# A nanobody against adenosylmethionine decarboxylase, change by change

Our target was adenosylmethionine decarboxylase, an enzyme of polyamine biosynthesis. The site was a mostly helical surface, where charged side chains lay alongside aromatic ones.

Here is the target: MFGPHLTLDLSECNPRKLSDLTYIYNLLDELPDVIGMHKITPPYTFVYRPTHNPGEWGISGFVIIAESHVSIHTFPDNGHAFVDIFSCKQFDLHKAMNFVVSSLEARRADKKISGRGKEYPREIESAREIVARSRPTLRH

And here is the starting nanobody: QLQLVESGGGLVQAGGSMRLSCAASGTIIDTRTGWHRQAPGKQRELVAKIVPDVTLYDDSVKGRFTISRDNTKNTVYLQMNSLKVEDTAVYYCAARDLSSPEADYWGQGTQVTVSS

Structure prediction before any mutation:
């Protein structure tokens, strides 16, 4: 066994929050508590402004936790955000998703849950059961 | 600047109940708000907090304490049931504006004393 990997593709988010560097930093700072994990460093966040696709600007950031990581990429002009939560320990996926969706005011979310470390299992049969069956469908 | 004022503390017998209130001087919708406590000779510890749409509790109070908020009154509540002597502490309300780089705002604290 190893931990789950939650990916969230968020749409129709609040663009003011997606473009707020401090807000995104504070979300990354709070999220480890939501999943019951301990940060080992403060979050790192930065604004990304591509030169040839300026409408694809946004905020990128991450926080490293003792058991894994959280990352976020926002695209305020499009109202999109991508959040990635990996932990080598179990965490409450529902709480994690609810926190992110409500904090960014996303009207649509597409979630994917997968297992990591099949080649390096702690408890192969538990990992097999978590990973083996279909992706949950997110409801709004 | 957000100001926080706690109320509702006092003396209660073990097994009893008490509700704390924290009135904020402004909106708390986009804040992390919560309660901490500090017993004599101990470090301040988190009791419960609300972040957007999630409540979190210290293990020592789960099932006994409930945090809630009323966004129209800008007030956070802590309902404390089945109180134990070890719950005796000064209880502080705290808030963090998630859009601000500033440190947390803290109330002055309210004493809760649980007698055996």
């Amino acid at each position: 066994m190893f931990g789950p990997h939650l990916t969230l593709d968020l749409s129709e988010c609040n663009p003011r929050k997606l473009s707020d560097l401090t807000y995104i930093y504070n979300l990354l700072d709070e999220l480890p508590d939501v999943i019951g994990m301990h940060k080992i460093t403060p979050p790192y966040t930065f604004v990304y402004r591509p030169t040839h696709n300026p409408g694809e600007w946004g905020i990128s950031g991450f926080v490293i936790i003792a058991e894994s990581h959280v990352s976020i990429h926002t695209f305020p002009d499009n109202g999109h955000a991508f959040v990635d939560i990996f932990s080598c320990k179990q965490f409450d996926l529902h709480k994690a998703m609810n926190f992110v969706v409500s904090s960014l005011e996303a009207r649509r979310a597409d979630k994917k849950i997968s297992g990591r470390g099949k080649e390096y299992p702690r408890e192969i049969e538990s990992a097999r059961e978590i990973v083996a069956r279909s992706r949950p469908t997110l409801r709004h | 600047q957000l100001q926080l004022v706690e109320s509702g503390g006092g003396l209660v017998q073990a097994g009893g109940s008490m509700r704390l209130s924290c009135a904020a001087s402004g909106t708390i919708i986009d804040t992390r708000t919560g309660w901490h406590r500090q017993a004599p000779g101990k470090q301040r510890e988190l009791v419960a907090k609300i972040v957007p749409d999630v409540t979190l509790y210290d293990d020592s109070v789960k099932g006994r304490f409930t945090i809630s908020r009323d966004n129209t009154k800008n007030t956070v509540y802590l309902q404390m049931n089945s109180l134990k002597v070890e719950d005796t502490a000064v209880y502080y309300c705290a808030a963090r504006d998630l859009s601000s780089p500033e440190a947390d705002y803290w109330g002055q604290g309210t004493q809760v004393t649980v007698s055996s």

Residues are numbered sequentially along each chain, without an antibody numbering scheme. Nothing here was measured; all the structures and effects on binding came from computation. Each candidate was built on, and compared with, the best design so far, which we'll call the baseline.

## Candidate 1: R96K + D97H

It seemed from the prediction that R96K + D97H strongly favored binding. In CDR3, Arg96 had hydrogen-bonded to target Asn26, whereas lysine only grazed it, as did both residues at 97. Nearby, binder Ser99 gained a hydrogen bond to target Asp20. Perhaps the loop settled differently, though we can't credit either change alone. Both entered the baseline.

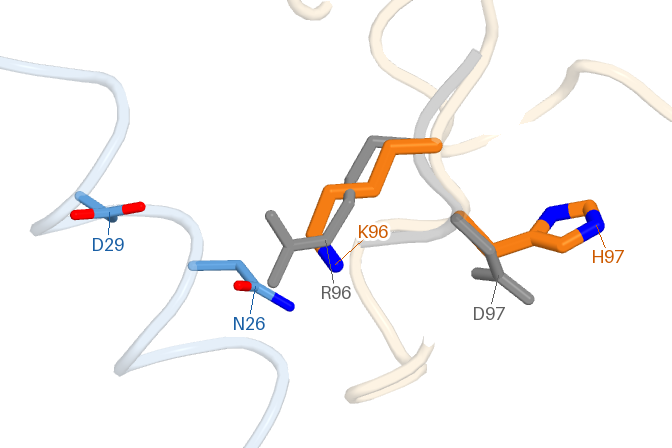
R96K + D97H near target Asn26 and Asp29, with old side chains gray, new ones orange and target residues blue. These views use one predicted model apiece and draw its polar contacts as dashes; the discussion ignores those that don't recur across predictions.

## Candidate 2: R32N

After R32N, the complex was expected to form far less readily. Arg32, in CDR1, had lain against target Glu30 and made a salt bridge with it. The variant could not be placed reliably, plausibly because asparagine lacks both the charge and the reach.

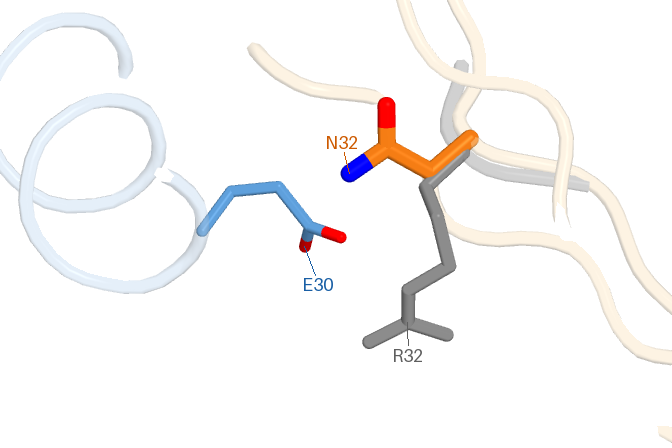
R32N beside target Glu30.

## Candidate 3: D53A + T55A

With D53A + T55A in place, the binder roughly matched the baseline in predicted binding. In CDR2, position 53 traded contact with target Ser102 for Asn98, while position 55 lost a backbone hydrogen bond to target Lys95. Neither original side chain looked essential, but the baseline stayed as it was.

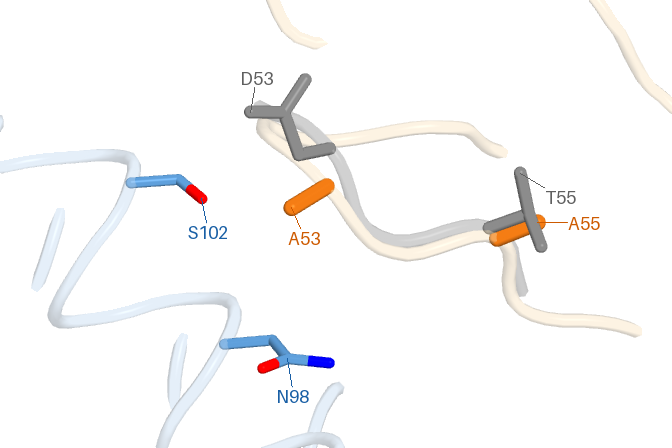
D53A + T55A with target Asn98 and Ser102.

## Candidate 4: K49N

The K49N variant was computed to be a far worse binder than the baseline. Lys49, in CDR2, had formed salt bridges with target Glu30 and Asp33, and with asparagine no convincing arrangement emerged. Notice the parallel with binder Arg32: this acidic patch apparently needed both positive partners.

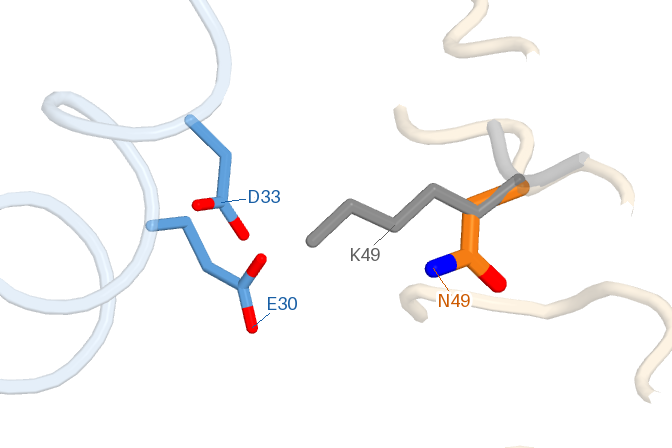
K49N, overlaid on the earlier design's pose, with target Glu30 and Asp33.

## Candidate 5: R32Y + L98N

R32Y + L98N appeared, in the model, highly unfavorable to binding. The pair removed the arginine that bridged to target Glu30, along with a CDR3 leucine that had rested on target Tyr23 and Asn26. The binder's position became uncertain, and we can't divide the blame, although losing Arg32 had already been costly alone.

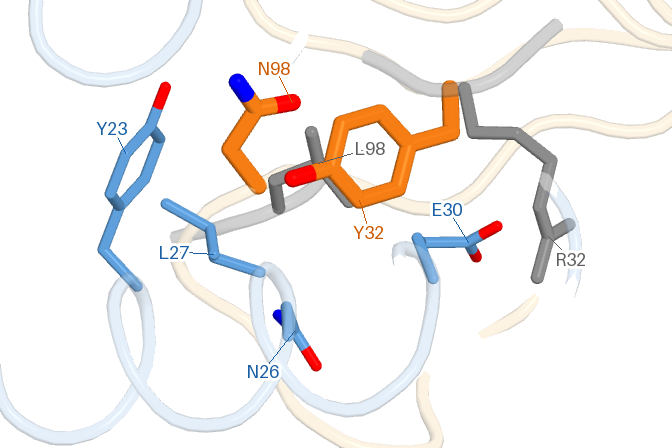
R32Y + L98N among target Tyr23, Asn26, Leu27 and Glu30.

## Candidate 6: S99F

Once the binder carried S99F, the complex was predicted to form more readily. Ser99 had offered a hydrogen bond to target Asp20; phenylalanine instead nestled against target Arg16, Lys17, Asp20 and Tyr23. Long charged side chains have hydrocarbon stems, and covering those and the tyrosine probably outweighed the lost bond and binder Leu98's lost packing against target Asn26. This became the baseline.

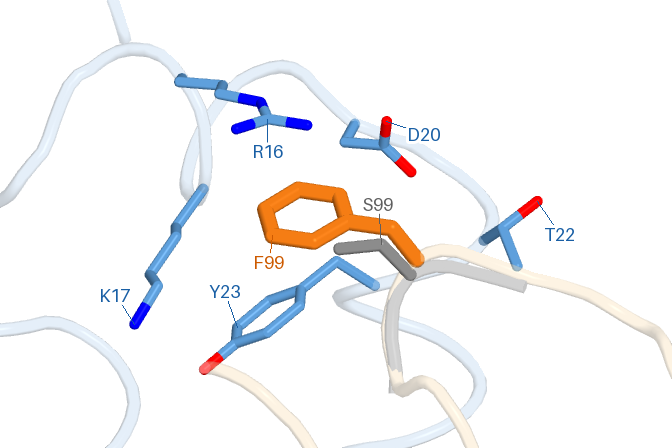
S99F with target Arg16, Lys17, Asp20, Thr22 and Tyr23.

## Candidate 7: L98I

With L98I, predicted binding fell far below the baseline. Binder Leu98 had leaned on target Tyr23 and made a backbone hydrogen bond to Asn26, while the isoleucine variant found no dependable fit. Why, when the two are isomers? Isoleucine branches closer to the backbone, so shape may have mattered as much as hydrophobicity.

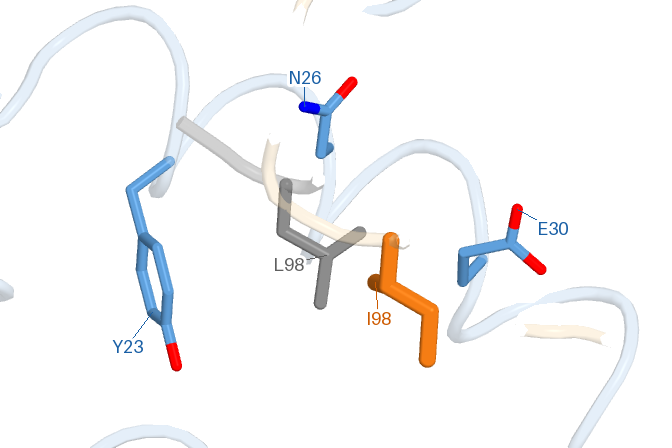
L98I near target Tyr23, Asn26 and Glu30.

## Candidate 8: L56F + P101V

As modelled, L56F + P101V made a much poorer binder. Leu56, in CDR2, had covered target Asp33, Val34 and Lys95, but phenylalanine kept only Asp33. In CDR3, Pro101 had sat against target Thr22, which valine scarcely reached. Binder Asp53 also lost its packing against target Ser102. Either change could have loosened the fit.

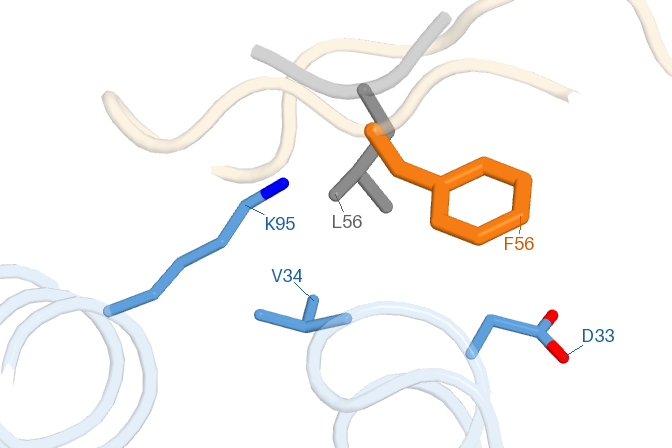
L56F with target Asp33, Val34 and Lys95.

## Candidate 9: V54L

The prediction suggested that V54L worked strongly against binding. Binder Val54 had fitted against target Lys95, Asn98 and Phe99; leucine exchanged Asn98 for Val34. Binder Asp53 slipped off target Ser102, and a new salt bridge from binder Asp30 to target Arg16 did not compensate. The longer side chain may have nudged CDR2 out of place.

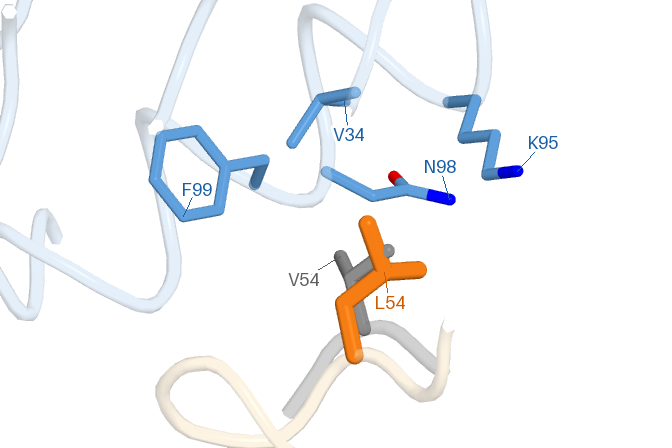
V54L among target Val34, Lys95, Asn98 and Phe99.

## Candidate 10: L56Q + P101Y

Following L56Q + P101Y, the complex was expected to assemble much less readily. Leucine's contacts with target Asp33, Val34 and Lys95, and proline's with Thr22, gave way to a structure too uncertain to read. Polarity at 56, or added bulk and lost rigidity at 101, could have been responsible.

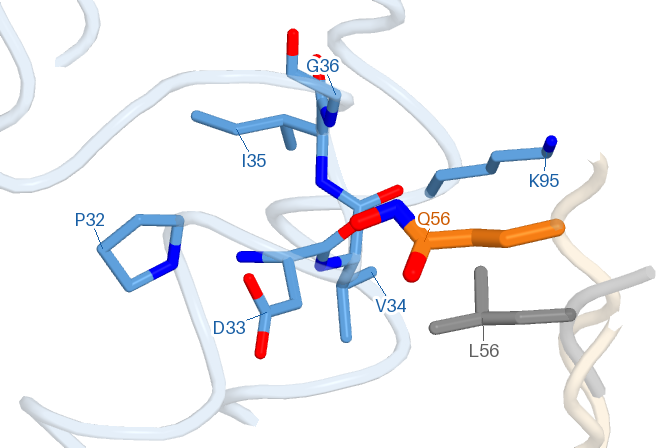
L56Q near target Pro32, Asp33, Val34, Ile35, Gly36 and Lys95.

## Candidate 11: D53Y + L56Y

Carrying D53Y + L56Y, the binder was predicted to underperform the baseline badly. Asp53 had met target Ser102, and Leu56 the patch around target Val34, but the variant had no trustworthy placement. Two large rings may have been more than CDR2 could accommodate here.

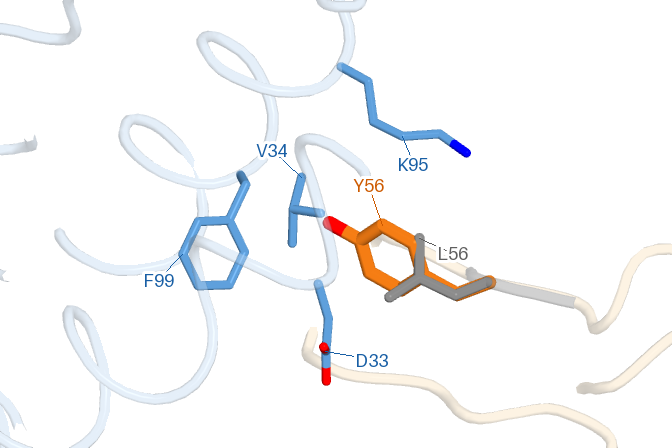
L56Y, overlaid on the earlier design's pose, with target Asp33, Val34, Lys95 and Phe99.

## Candidate 12: S100F

The S100F variant came out as a far weaker predicted binder. Ser100, in CDR3, had made a backbone hydrogen bond to target Asn26; phenylalanine lost it and merely brushed Thr22. Contacts shifted in CDR2 as well, with gains at target Ser102 and Val34 and a loss at Lys95. The ring may have forced the whole binder to reseat.

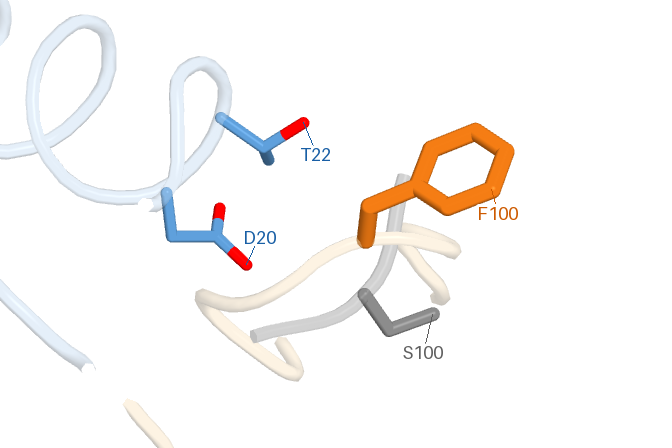
S100F near target Asp20 and Thr22, with the old binder overlaid on the new pose.

## Candidate 13: F99Y

Placed in the baseline, F99Y seemed unfavorable to computed binding. Both rings lay against target Arg16, Lys17, Asp20 and Tyr23, so the contacts don't tell us why the extra hydroxyl hurt.

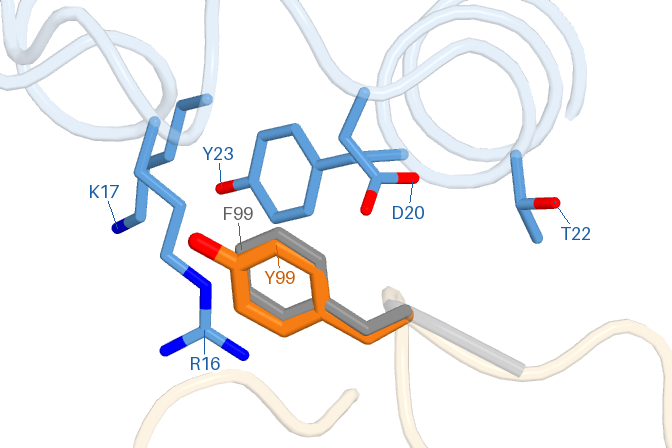
F99Y with target Arg16, Lys17, Asp20, Thr22 and Tyr23.

## Candidate 14: D53G

After D53G, the model had the complex forming more readily. Aspartate had pressed on target Ser102, whereas glycine only skimmed Ser102 and Asn98. Its neighbor Pro52 now settled onto Ser102, although binder Val51 and Leu56 lost packing against target Glu30 and Lys95, respectively. Glycine's small size or backbone freedom presumably let the proline approach. The change joined the baseline.

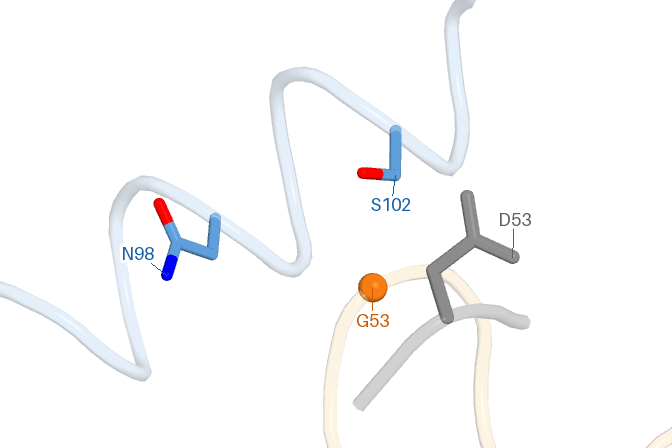
D53G beside target Asn98 and Ser102.

## Candidate 15: G53L + V54D

With G53L + V54D, the binder trailed far behind the baseline in predicted binding, and its placement became unreliable. Leucine added bulk where glycine had hardly met the target, while aspartate put a charge where valine had covered target Lys95, Asn98 and Phe99. Crowding or the cost of burying that charge could explain it.

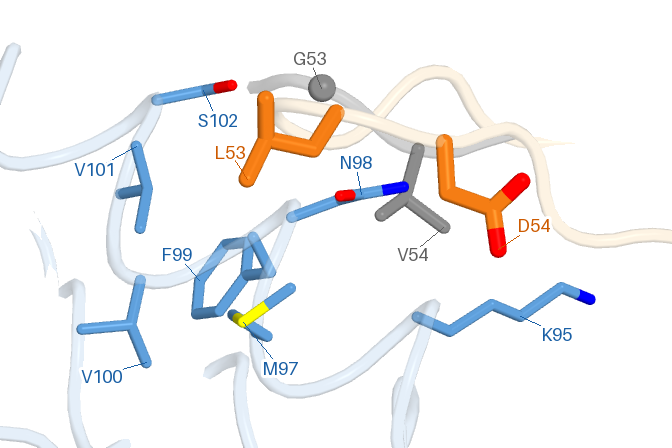
G53L + V54D, overlaid on the earlier design's pose, with target Lys95 and Met97 through Ser102.

## Candidate 16: G53S

The G53S variant was a worse binder than the baseline, by prediction. Serine made only glancing contact with target Ser102. Binder Pro52 lost its packing against target Ser102 and Ser103, as did Val54 against target Asn98, though Val51 regained target Glu30. Even a small side chain apparently disturbed this turn, so glycine stayed.

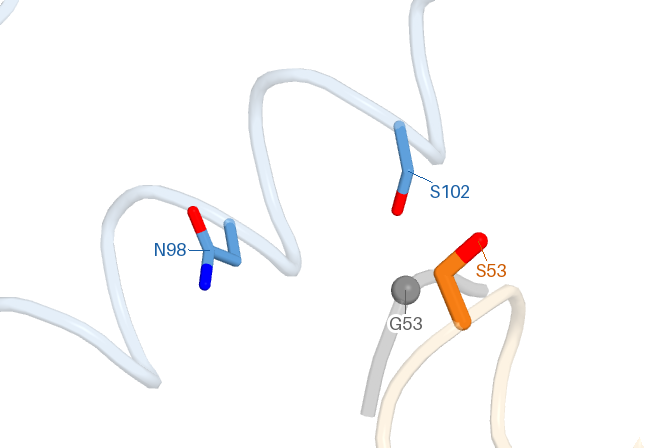
G53S beside target Asn98 and Ser102.

## The design with D53G + R96K + D97H + S99F

The best design overall was candidate 14, which had a confidently modelled interface and was predicted to bind far better than the start.

Here is its sequence: QLQLVESGGGLVQAGGSMRLSCAASGTIIDTRTGWHRQAPGKQRELVAKIVPGVTLYDDSVKGRFTISRDNTKNTVYLQMNSLKVEDTAVYYCAAKHLFSPEADYWGQGTQVTVSS

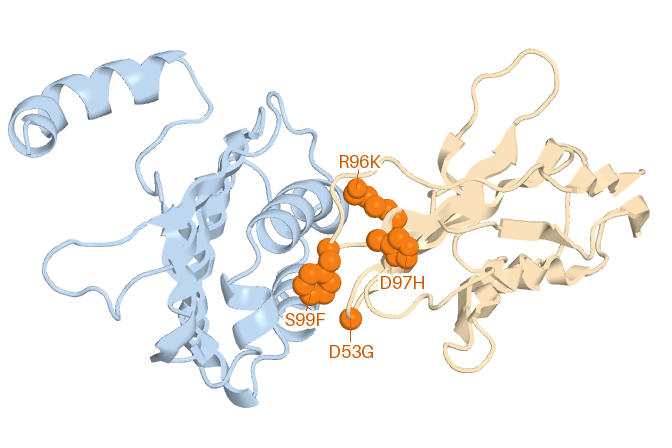
The whole final complex, with the target pale blue, the binder pale orange and side chains that differ from the start as orange spheres.

So what does this target want? At its acidic patch, the predictions favored long, positive side chains: binder Arg32 and Lys49 facing target Glu30, with the lysine also reaching Asp33.

In CDR3, they favored phenylalanine at 99 against target Arg16, Lys17, Asp20 and Tyr23, leucine at 98 against Tyr23, and a small serine at 100, with both 98 and 100 making backbone hydrogen bonds to target Asn26. Binder Lys96 and His97 were supported only as a pair.

In CDR2, they favored compact residues: valine at 54 against target Lys95, Asn98 and Phe99, and glycine at 53, with Pro52 resting on target Phe99, Ser102 and Ser103. Binder Leu56 and Pro101 looked worth keeping, though neither was changed alone.

The predictions argued against removing either positive charge, or adding bulk at binder positions 54 and 100. They also gave us reason to distrust conservative swaps, since L98I, V54L and F99Y each kept the general chemistry and still weakened modelled binding.